The target was an RNase III domain-containing protein from Euryarchaeota.

Target sequence: MSLEKFGDSFINFVYSLAKSQILGEYDGVKVPNSCLAEALTLSKIESPRRSDKHKKGDFVEKIVAKSWIDGKITEEECVDIIKSAIMKYDLKERNEERKAIIEGFKDLLNEIKKRC

Starting nanobody, numbered sequentially along its chain: QVQLVESGGGLVQPGGSLRLSCAASGFSYSQWIKAFMGWFRQAPGQGLEAVAAIRGRDGSTYYADSVKGRFTISRDNSKNTLYLQMNSLRAEDTAVYYCAAVAPVSPYSRGKKLYWGQGTLVTVSS

Predicted structure:
């Protein structure tokens, strides 16, 4: 069992909760791996230079899960960071939601780096 | 020593139902109440897929799109048991199902530990 697969569950939970709180209705969402990869590229975290988008997305899942398990960041903090970023967007519009996801996870990754 | 043990798997026809159980032992009350728990599955020749999760503190849940509306995750705190109710089963639900938990290592620590069960096989076939 890999940390990145558990990290996928955690990421989907955090985003879904943040989105649901904004909309006032529960909605579970799978965060696209490509959005995580783009968030990593835009973040202050240095990524492997030649890794593909799939590997970059998996790397994000590992970083977030590791930081949460180690106690460097809480699930409540993750939700708050994501929510602050995504509330500016129309989350019912596909392209707007993609931008929101990318910005939210970029901000989360930057906060994780700051806490290292 | 913390253990997670899954049960309730078996052979079922399409359209049928099963309830999986994950009995937790070795958790203190505070660890169990604070646990973030979930169900994962691995079909033959496939990678591991997250199916459902539940946060112990407030009961908030997540479901994968492929199971939404058909599966229900729940907990029984009096029995330290996590459940997955699976209805309207389909052939593509055939997999080994694993229980997992992330819980604090102590009541006073922000550090957590990840625990996995051994898995229970679900086969959906005519």
């Amino acid at each position: 069992m890999s940390l990145e697969k558990f990290g996928d569950s955690f990421i989907n939970f955090v985003y879904s909760l943040a989105k649901s709180q904004i909309l006032g209705e529960y909605d579970g969402v799978k965060v696209p791996n490509s959005c995580l990869a783009e968030a990593l590229t835009l973040s202050k975290i240095e990524s492997p230079r030649r890794s593909d988008k799939h590997k970059k997305g998996d790397f994000v899942e590992k970083i977030v899960a590791k930081s949460w398990i180690d106690g460097k960041i809480t699930e409540e903090e993750c939700v708050d960071i994501i929510k602050s970023a995504i509330m500016k967007y129309d989350l019912k519009e596909r392209n707007e939601e993609r931008k929101a996801i990318i910005e939210g996870f970029k901000d989360l990754l930057n906060e994780i780096k700051k806490r290292c | 020593q913390v253990q997670l043990v899954e049960s309730g798997g078996g052979l079922v026809q399409p359209g049928g139902s099963l309830r999986l159980s994950c009995a937790a032992s070795g958790f203190s009350y505070s660890q169990w109440i604070k646990a973030f728990m979930g169900w994962f599955r691995q079909a033959p020749g496939q990678g591991l897929e997250a199916v459902a999760a539940i946060r112990g503190r407030d009961g908030s849940t997540y479901y994968a799109d492929s199971v939404k509306g058909r599966f229900t995750i729940s907990r029984d705190n009096s029995k330290n048991t996590l459940y997955l109710q699976m209805n309207s089963l389909r052939a593509e639900d055939t997999a080994v199902y694993y229980c997992a938990a992330v819980a604090p290592v102590s009541p006073y620590s922000r550090g957590k530990k990840l625990y996995w069960g051994q898995g229970t096989l679900v086969t959906v076939s005519s």

All structures and all gains or losses in binding were predicted by computation, and none was checked by experiment.

The first step was S60→F + K113→E. In the nanobody's CDR2, S60 had touched only target F13, while K113 in CDR3 had no lasting contact. The variant was expected to be a stronger binder and became the parent for further substitutions. F60 lay against target F13, S16, L17, S20 and Y26, whereas E113 still had no steady partner. The ring probably helped by covering a partly hydrophobic patch beyond serine's reach, although this step could not separate the two substitutions.

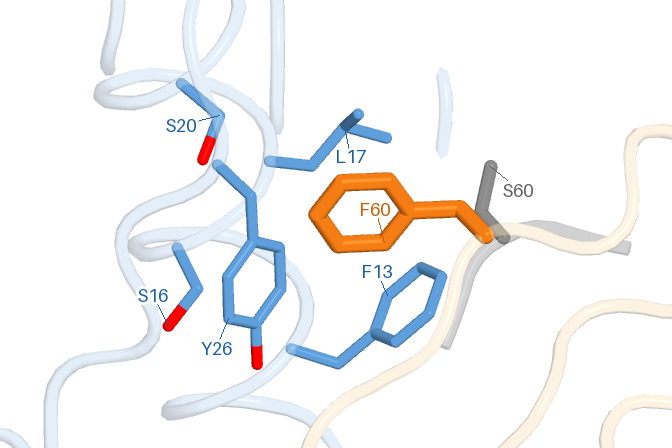
S60→F is shown with the old side chain in gray, the new one in orange, and target F13, S16, L17, S20 and Y26 in blue. Only one of the repeated predictions is pictured each time, with dashes for its possible hydrogen bonds; the text goes by what most predictions agree on, which may be fewer bonds.

Next, S28→T + F60→S changed a CDR1 serine with no steady contact and removed the ring from that patch. A weaker binder was predicted, so the parent stayed. Neither T28 nor S60 held a contact, though binder Y63 now met target Y26. Lost packing at position 60 was the likely cause, but again two substitutions had come together.

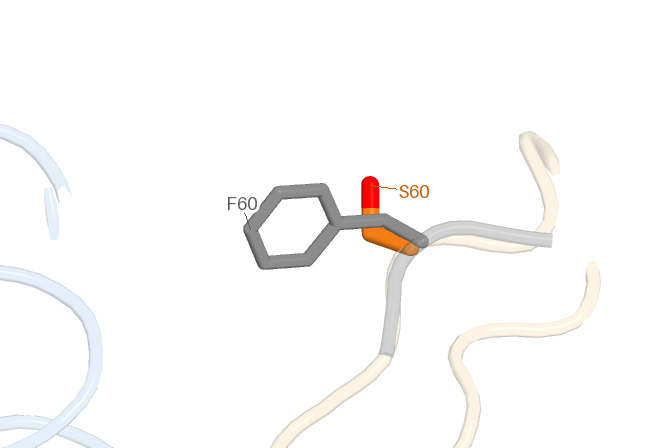
F60→S is shown with the old binder laid onto the new pose and no target residue near enough to draw.

F36→V shrank a CDR1 residue that had rested among target F6, F10, F13 and W68. This design was expected to be a much weaker binder and was discarded. V36 could not be placed reliably, so its contacts were unknown. A short, branched side chain presumably could not fill the space among these aromatic rings.

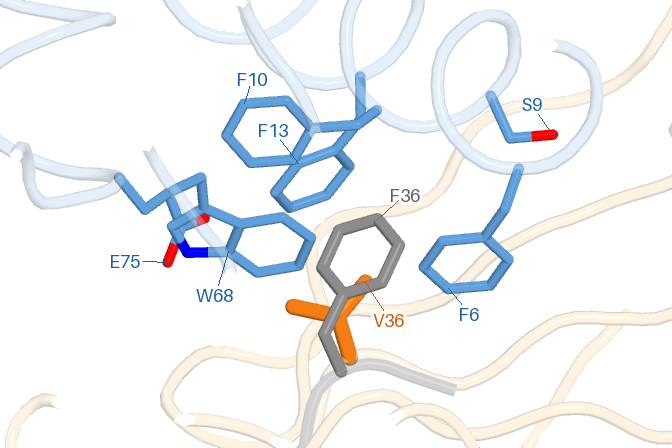
F36→V is shown with target F6, S9, F10, F13, W68 and E75.

R57→Y replaced a CDR2 arginine that had formed a salt bridge with target E76. The prediction was for a weaker binder, and the parent was retained. Y57 only grazed target E75 and E76. A bulky, neutral ring may have been a poor match for this acidic edge of the site.

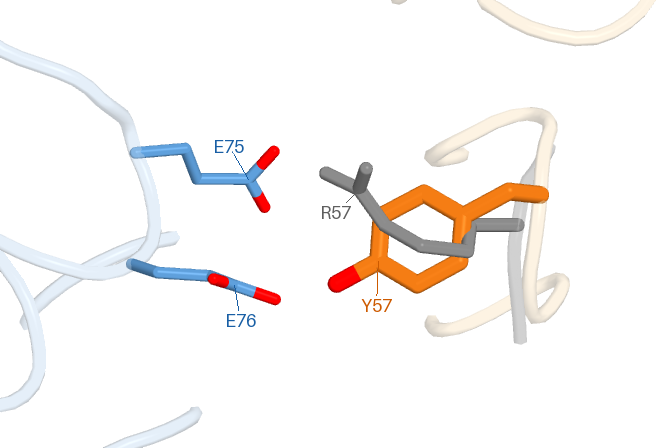
R57→Y appears beside target E75 and E76.

V102→A trimmed a CDR3 residue that had packed against target F6 and W68. Expected to be a stronger binder, the variant became the parent. A102 kept both partners, and binder L114 gained contact with target I69. Meanwhile, binder R57 lost its salt bridge and K112 lost its hydrogen bond to the backbone of target W68. The smaller side chain may have let CDR3 settle more comfortably against the target, outweighing those losses.

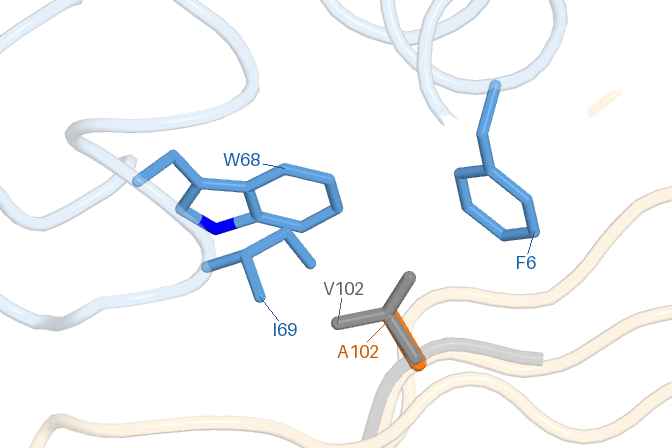
V102→A is shown with target F6, W68 and I69.

F60→S was then made alone, removing the ring that covered target F13, S16, L17, S20 and Y26. The result was expected to be a weaker binder, and F60 stayed. Serine reached only F13. Binder K68 gained packing against target G28, but the salt bridge from binder R55 to target E75 disappeared, as did the backbone hydrogen bond from binder T61 to target Y26. This isolated the value of the phenylalanine and suggested that it also steadied its CDR2 neighbours.

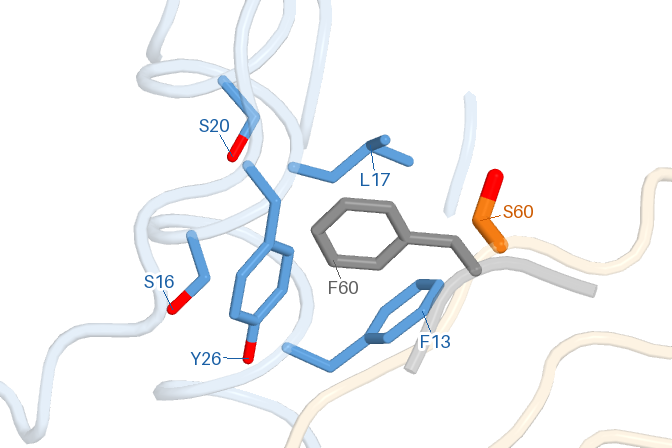
F60→S is shown against target F13, S16, L17, S20 and Y26.

G111→R added a side chain where a CDR3 glycine had merely brushed target I69, D70 and G71. A stronger binder was predicted, and this design took over as parent. R111 packed against target D70, and the salt bridge between binder R57 and target E76 returned. Added packing and a positive charge near an aspartate plausibly helped, although R111 itself showed no salt bridge.

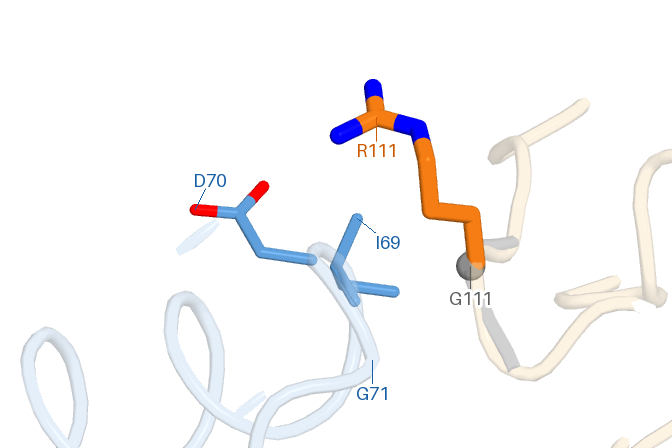
G111→R appears with target I69, D70 and G71.

R110→P altered the adjacent CDR3 residue. R110 had hydrogen-bonded to the backbone of target G71, packed against G71 and T74, and formed a salt bridge with E77, while lying near the like charge of target R115. The variant was expected to bind about as well as the parent and was not adopted. P110 only skimmed target W68 through G71, but binder K112 regained its hydrogen bond to the W68 backbone. That bond and relief from charge repulsion may have offset the lost contacts.

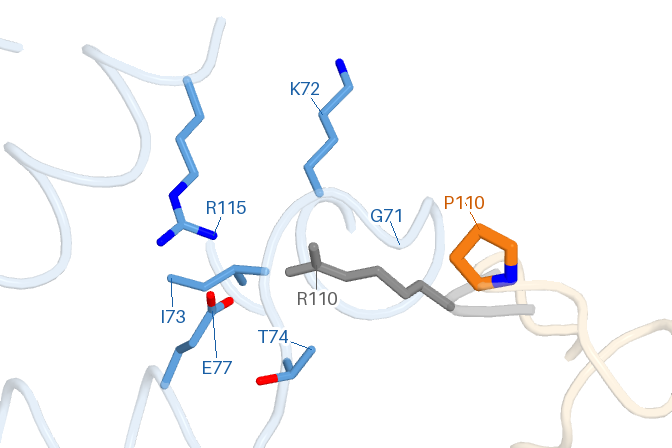
R110→P is shown with target G71, K72, I73, T74, E77 and R115.

F36→M put a flexible hydrophobic chain in place of the ring lying among target F6, F10, F13 and W68. It was expected to give a weaker binder, so F36 remained. Methionine kept the other partners but lost F6. Together with the valine result, this suggested that hydrophobicity was not enough, and that the cluster favored the size and flat face of phenylalanine.

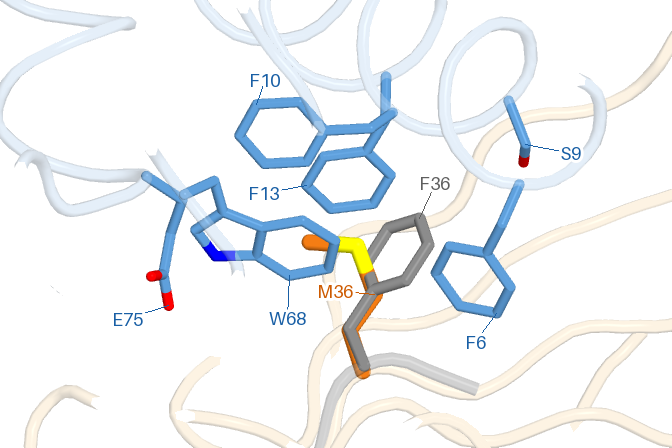
F36→M appears among target F6, S9, F10, F13, W68 and E75.

A100→I enlarged a CDR3 alanine that had sat against target F6. A much weaker binder was predicted, and the substitution was dropped. I100 touched target M1 instead of F6. Binder W116 also lost F6, and binder R110 lost target T74. There was probably too little room for isoleucine, so that its bulk disturbed the surrounding packing.

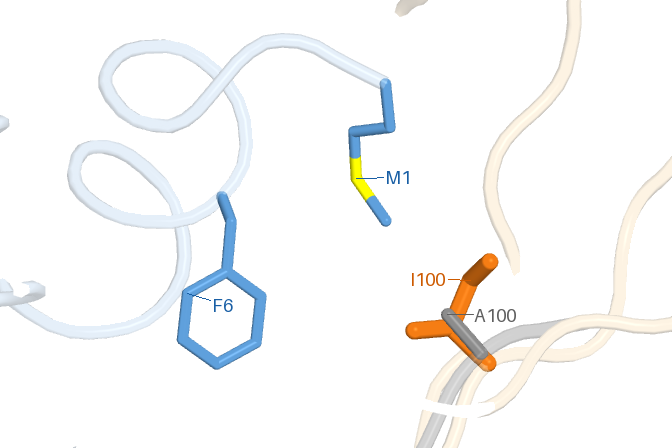
A100→I is shown with target M1 and F6.

Y62→K replaced a CDR2 tyrosine that had hydrogen-bonded to target N12 and packed against N12, F13 and G28. The design was expected to be a weaker binder and was set aside. Lysine touched those same residues plus target S16 and V29, and binder A53 gained contact with F13, but the hydrogen bond was gone. Wider contact from a flexible, charged chain apparently did not make up for a rigid ring and its polar bond.

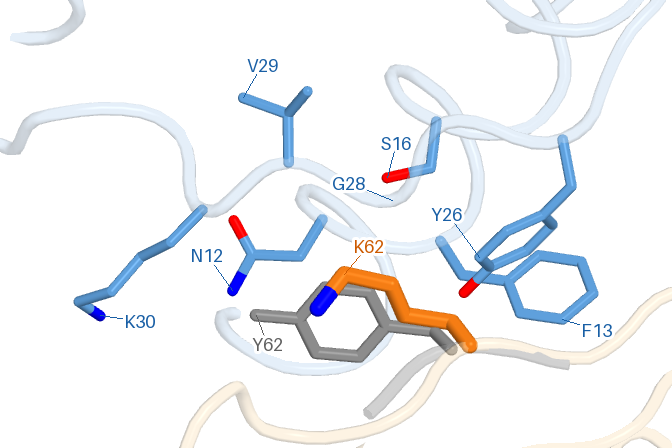
Y62→K is shown with target N12, F13, S16, Y26, G28, V29 and K30.

R57→Q exchanged the arginine paired with target E76 for a neutral, polar residue. Predicted binding was essentially unchanged, and the parent kept R57. Glutamine made only glancing contact with target E75. The salt bridge therefore seemed dispensable, and the earlier tyrosine had more likely suffered from its own bulk or character than from the missing charge.

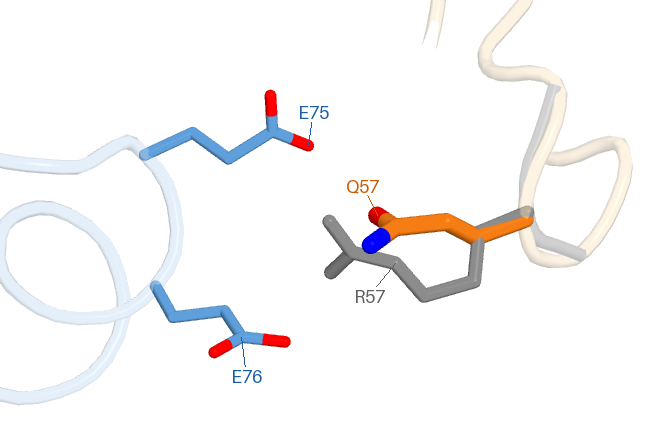
R57→Q appears beside target E75 and E76.

S28→T, now on its own, changed the CDR1 serine that had no steady target partner. The variant was expected to be neither a stronger nor a weaker binder, and it was not carried forward. T28 likewise made no lasting contact, though binder Y62 lost its hydrogen bond to target N12. This supported F60→S as the cause of the second step's result, and hinted that Y62's ring mattered more than its hydrogen bond.

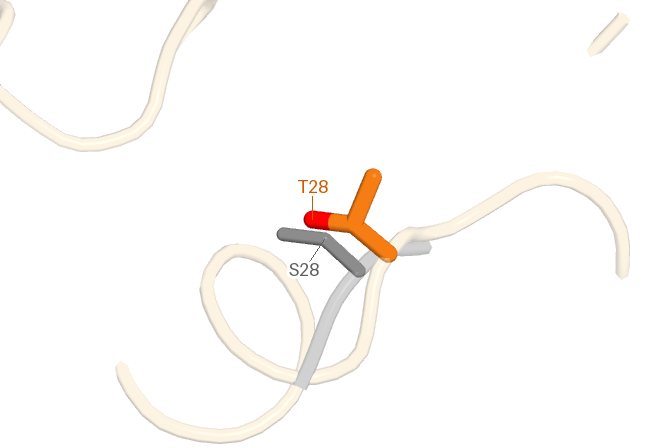
S28→T is shown with no target residue close enough to draw.

F60→Y added a hydroxyl to the ring covering target F13, S16, L17, S20 and Y26. The prediction was for a weaker binder, leaving the parent in place. Tyrosine kept most of the packing and formed hydrogen bonds to target S20 and the backbone of S16. The contacts alone did not explain the result. One possibility was that stripping water from the hydroxyl cost more than the new bonds repaid.

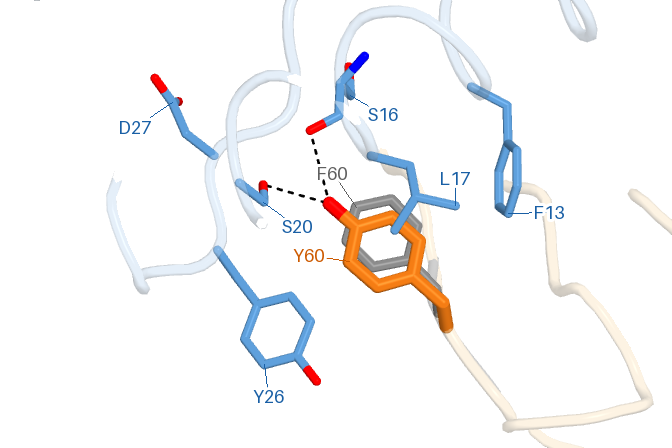
F60→Y is shown with target F13, S16, L17, S20, Y26 and D27.

F60→R placed a charged chain on the same patch, between target F13 and Y26. This too was expected to be a weaker binder and was not kept. R60 touched only target L17, and binder R110 lost contact with target T74. Serine, tyrosine and arginine had all fallen short of phenylalanine, consistent with a surface that preferred a wholly nonpolar ring.

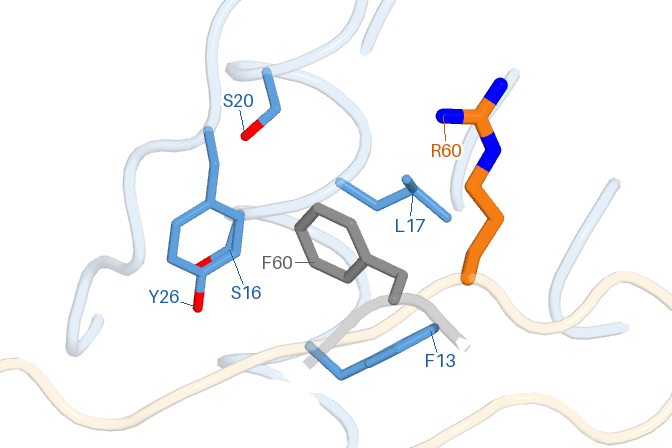
F60→R appears against target F13, S16, L17, S20 and Y26.

Y62→T + R111→Y changed both the tyrosine that met target N12, F13 and G28 and the arginine resting on target D70. A weaker binder was expected, and neither substitution was retained. T62 kept only F13, while Y111 still lay against D70. Reduced packing at position 62 or lost charge at 111 could have been responsible, and the pair did not distinguish them.

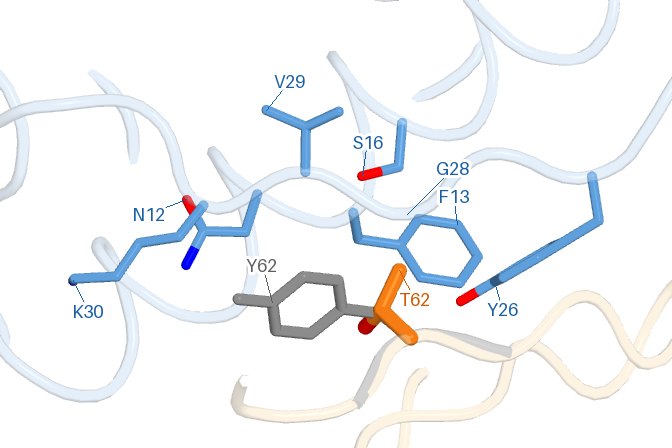
Y62→T is shown with target N12, F13, S16, Y26, G28, V29 and K30.

R111→F changed only the arginine beside target D70. The variant was expected to be a weaker binder, so R111 stayed. Phenylalanine still packed against D70, which suggested that contact alone was insufficient and that the positive charge suited this acidic spot. R111→Y might thus have contributed to the previous result.

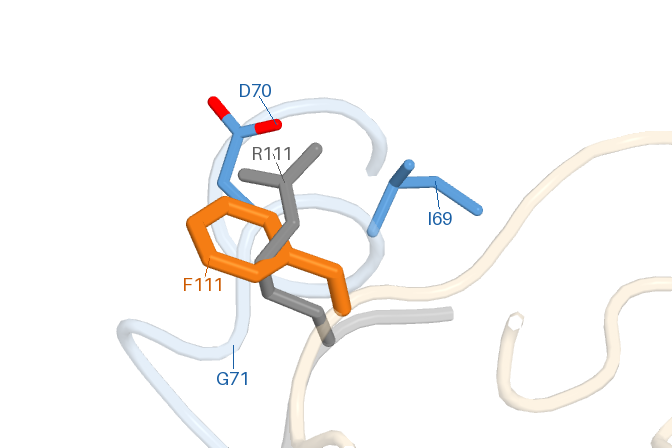
R111→F appears with target I69, D70 and G71.

The best design overall carried S60→F + V102→A + G111→R + K113→E. It was expected to be a much stronger binder than the starting nanobody, and its interface was modelled with moderate confidence. K113→E was never tested alone, so its contribution remained unknown.

Final sequence: QVQLVESGGGLVQPGGSLRLSCAASGFSYSQWIKAFMGWFRQAPGQGLEAVAAIRGRDGFTYYADSVKGRFTISRDNSKNTLYLQMNSLRAEDTAVYYCAAAAPVSPYSRRKELYWGQGTLVTVSS

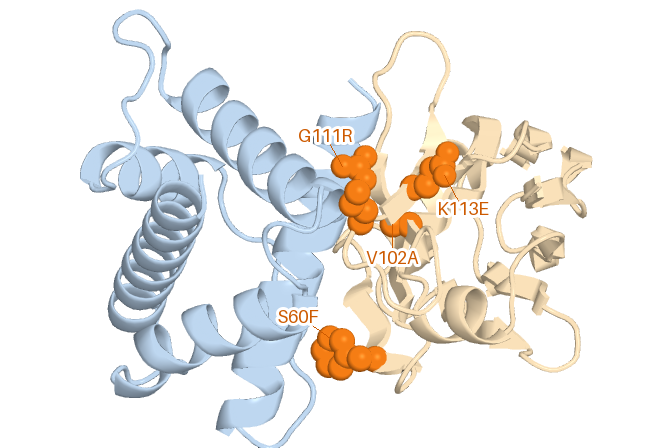
The whole final complex is shown with the target in pale blue, the binder in pale orange, and the side chains that differ from the start as orange spheres.

Against this target, the predictions favored a close fit around the aromatic surface formed by its F6, F10, F13 and W68. On the binder, that meant phenylalanine at 36 and small alanines at 100 and 102, with F40, L114 and W116, which were never varied, also packing against target F6. In CDR2, the predictions favored phenylalanine at 60 to cover the patch around target L17 and Y26, and tyrosine at 62 beside target N12 and F13. In CDR3, arginine at 111 was preferred next to target D70, whereas the salt bridges from binder positions 57 and 110 could each be given up with little predicted change. The choices to avoid were smaller or more flexible residues at 36, extra bulk at 100 or 102, polar or charged groups at 60, loss of the ring at 62, and aromatic rings at 57 or 111, where the binder faced acidic residues.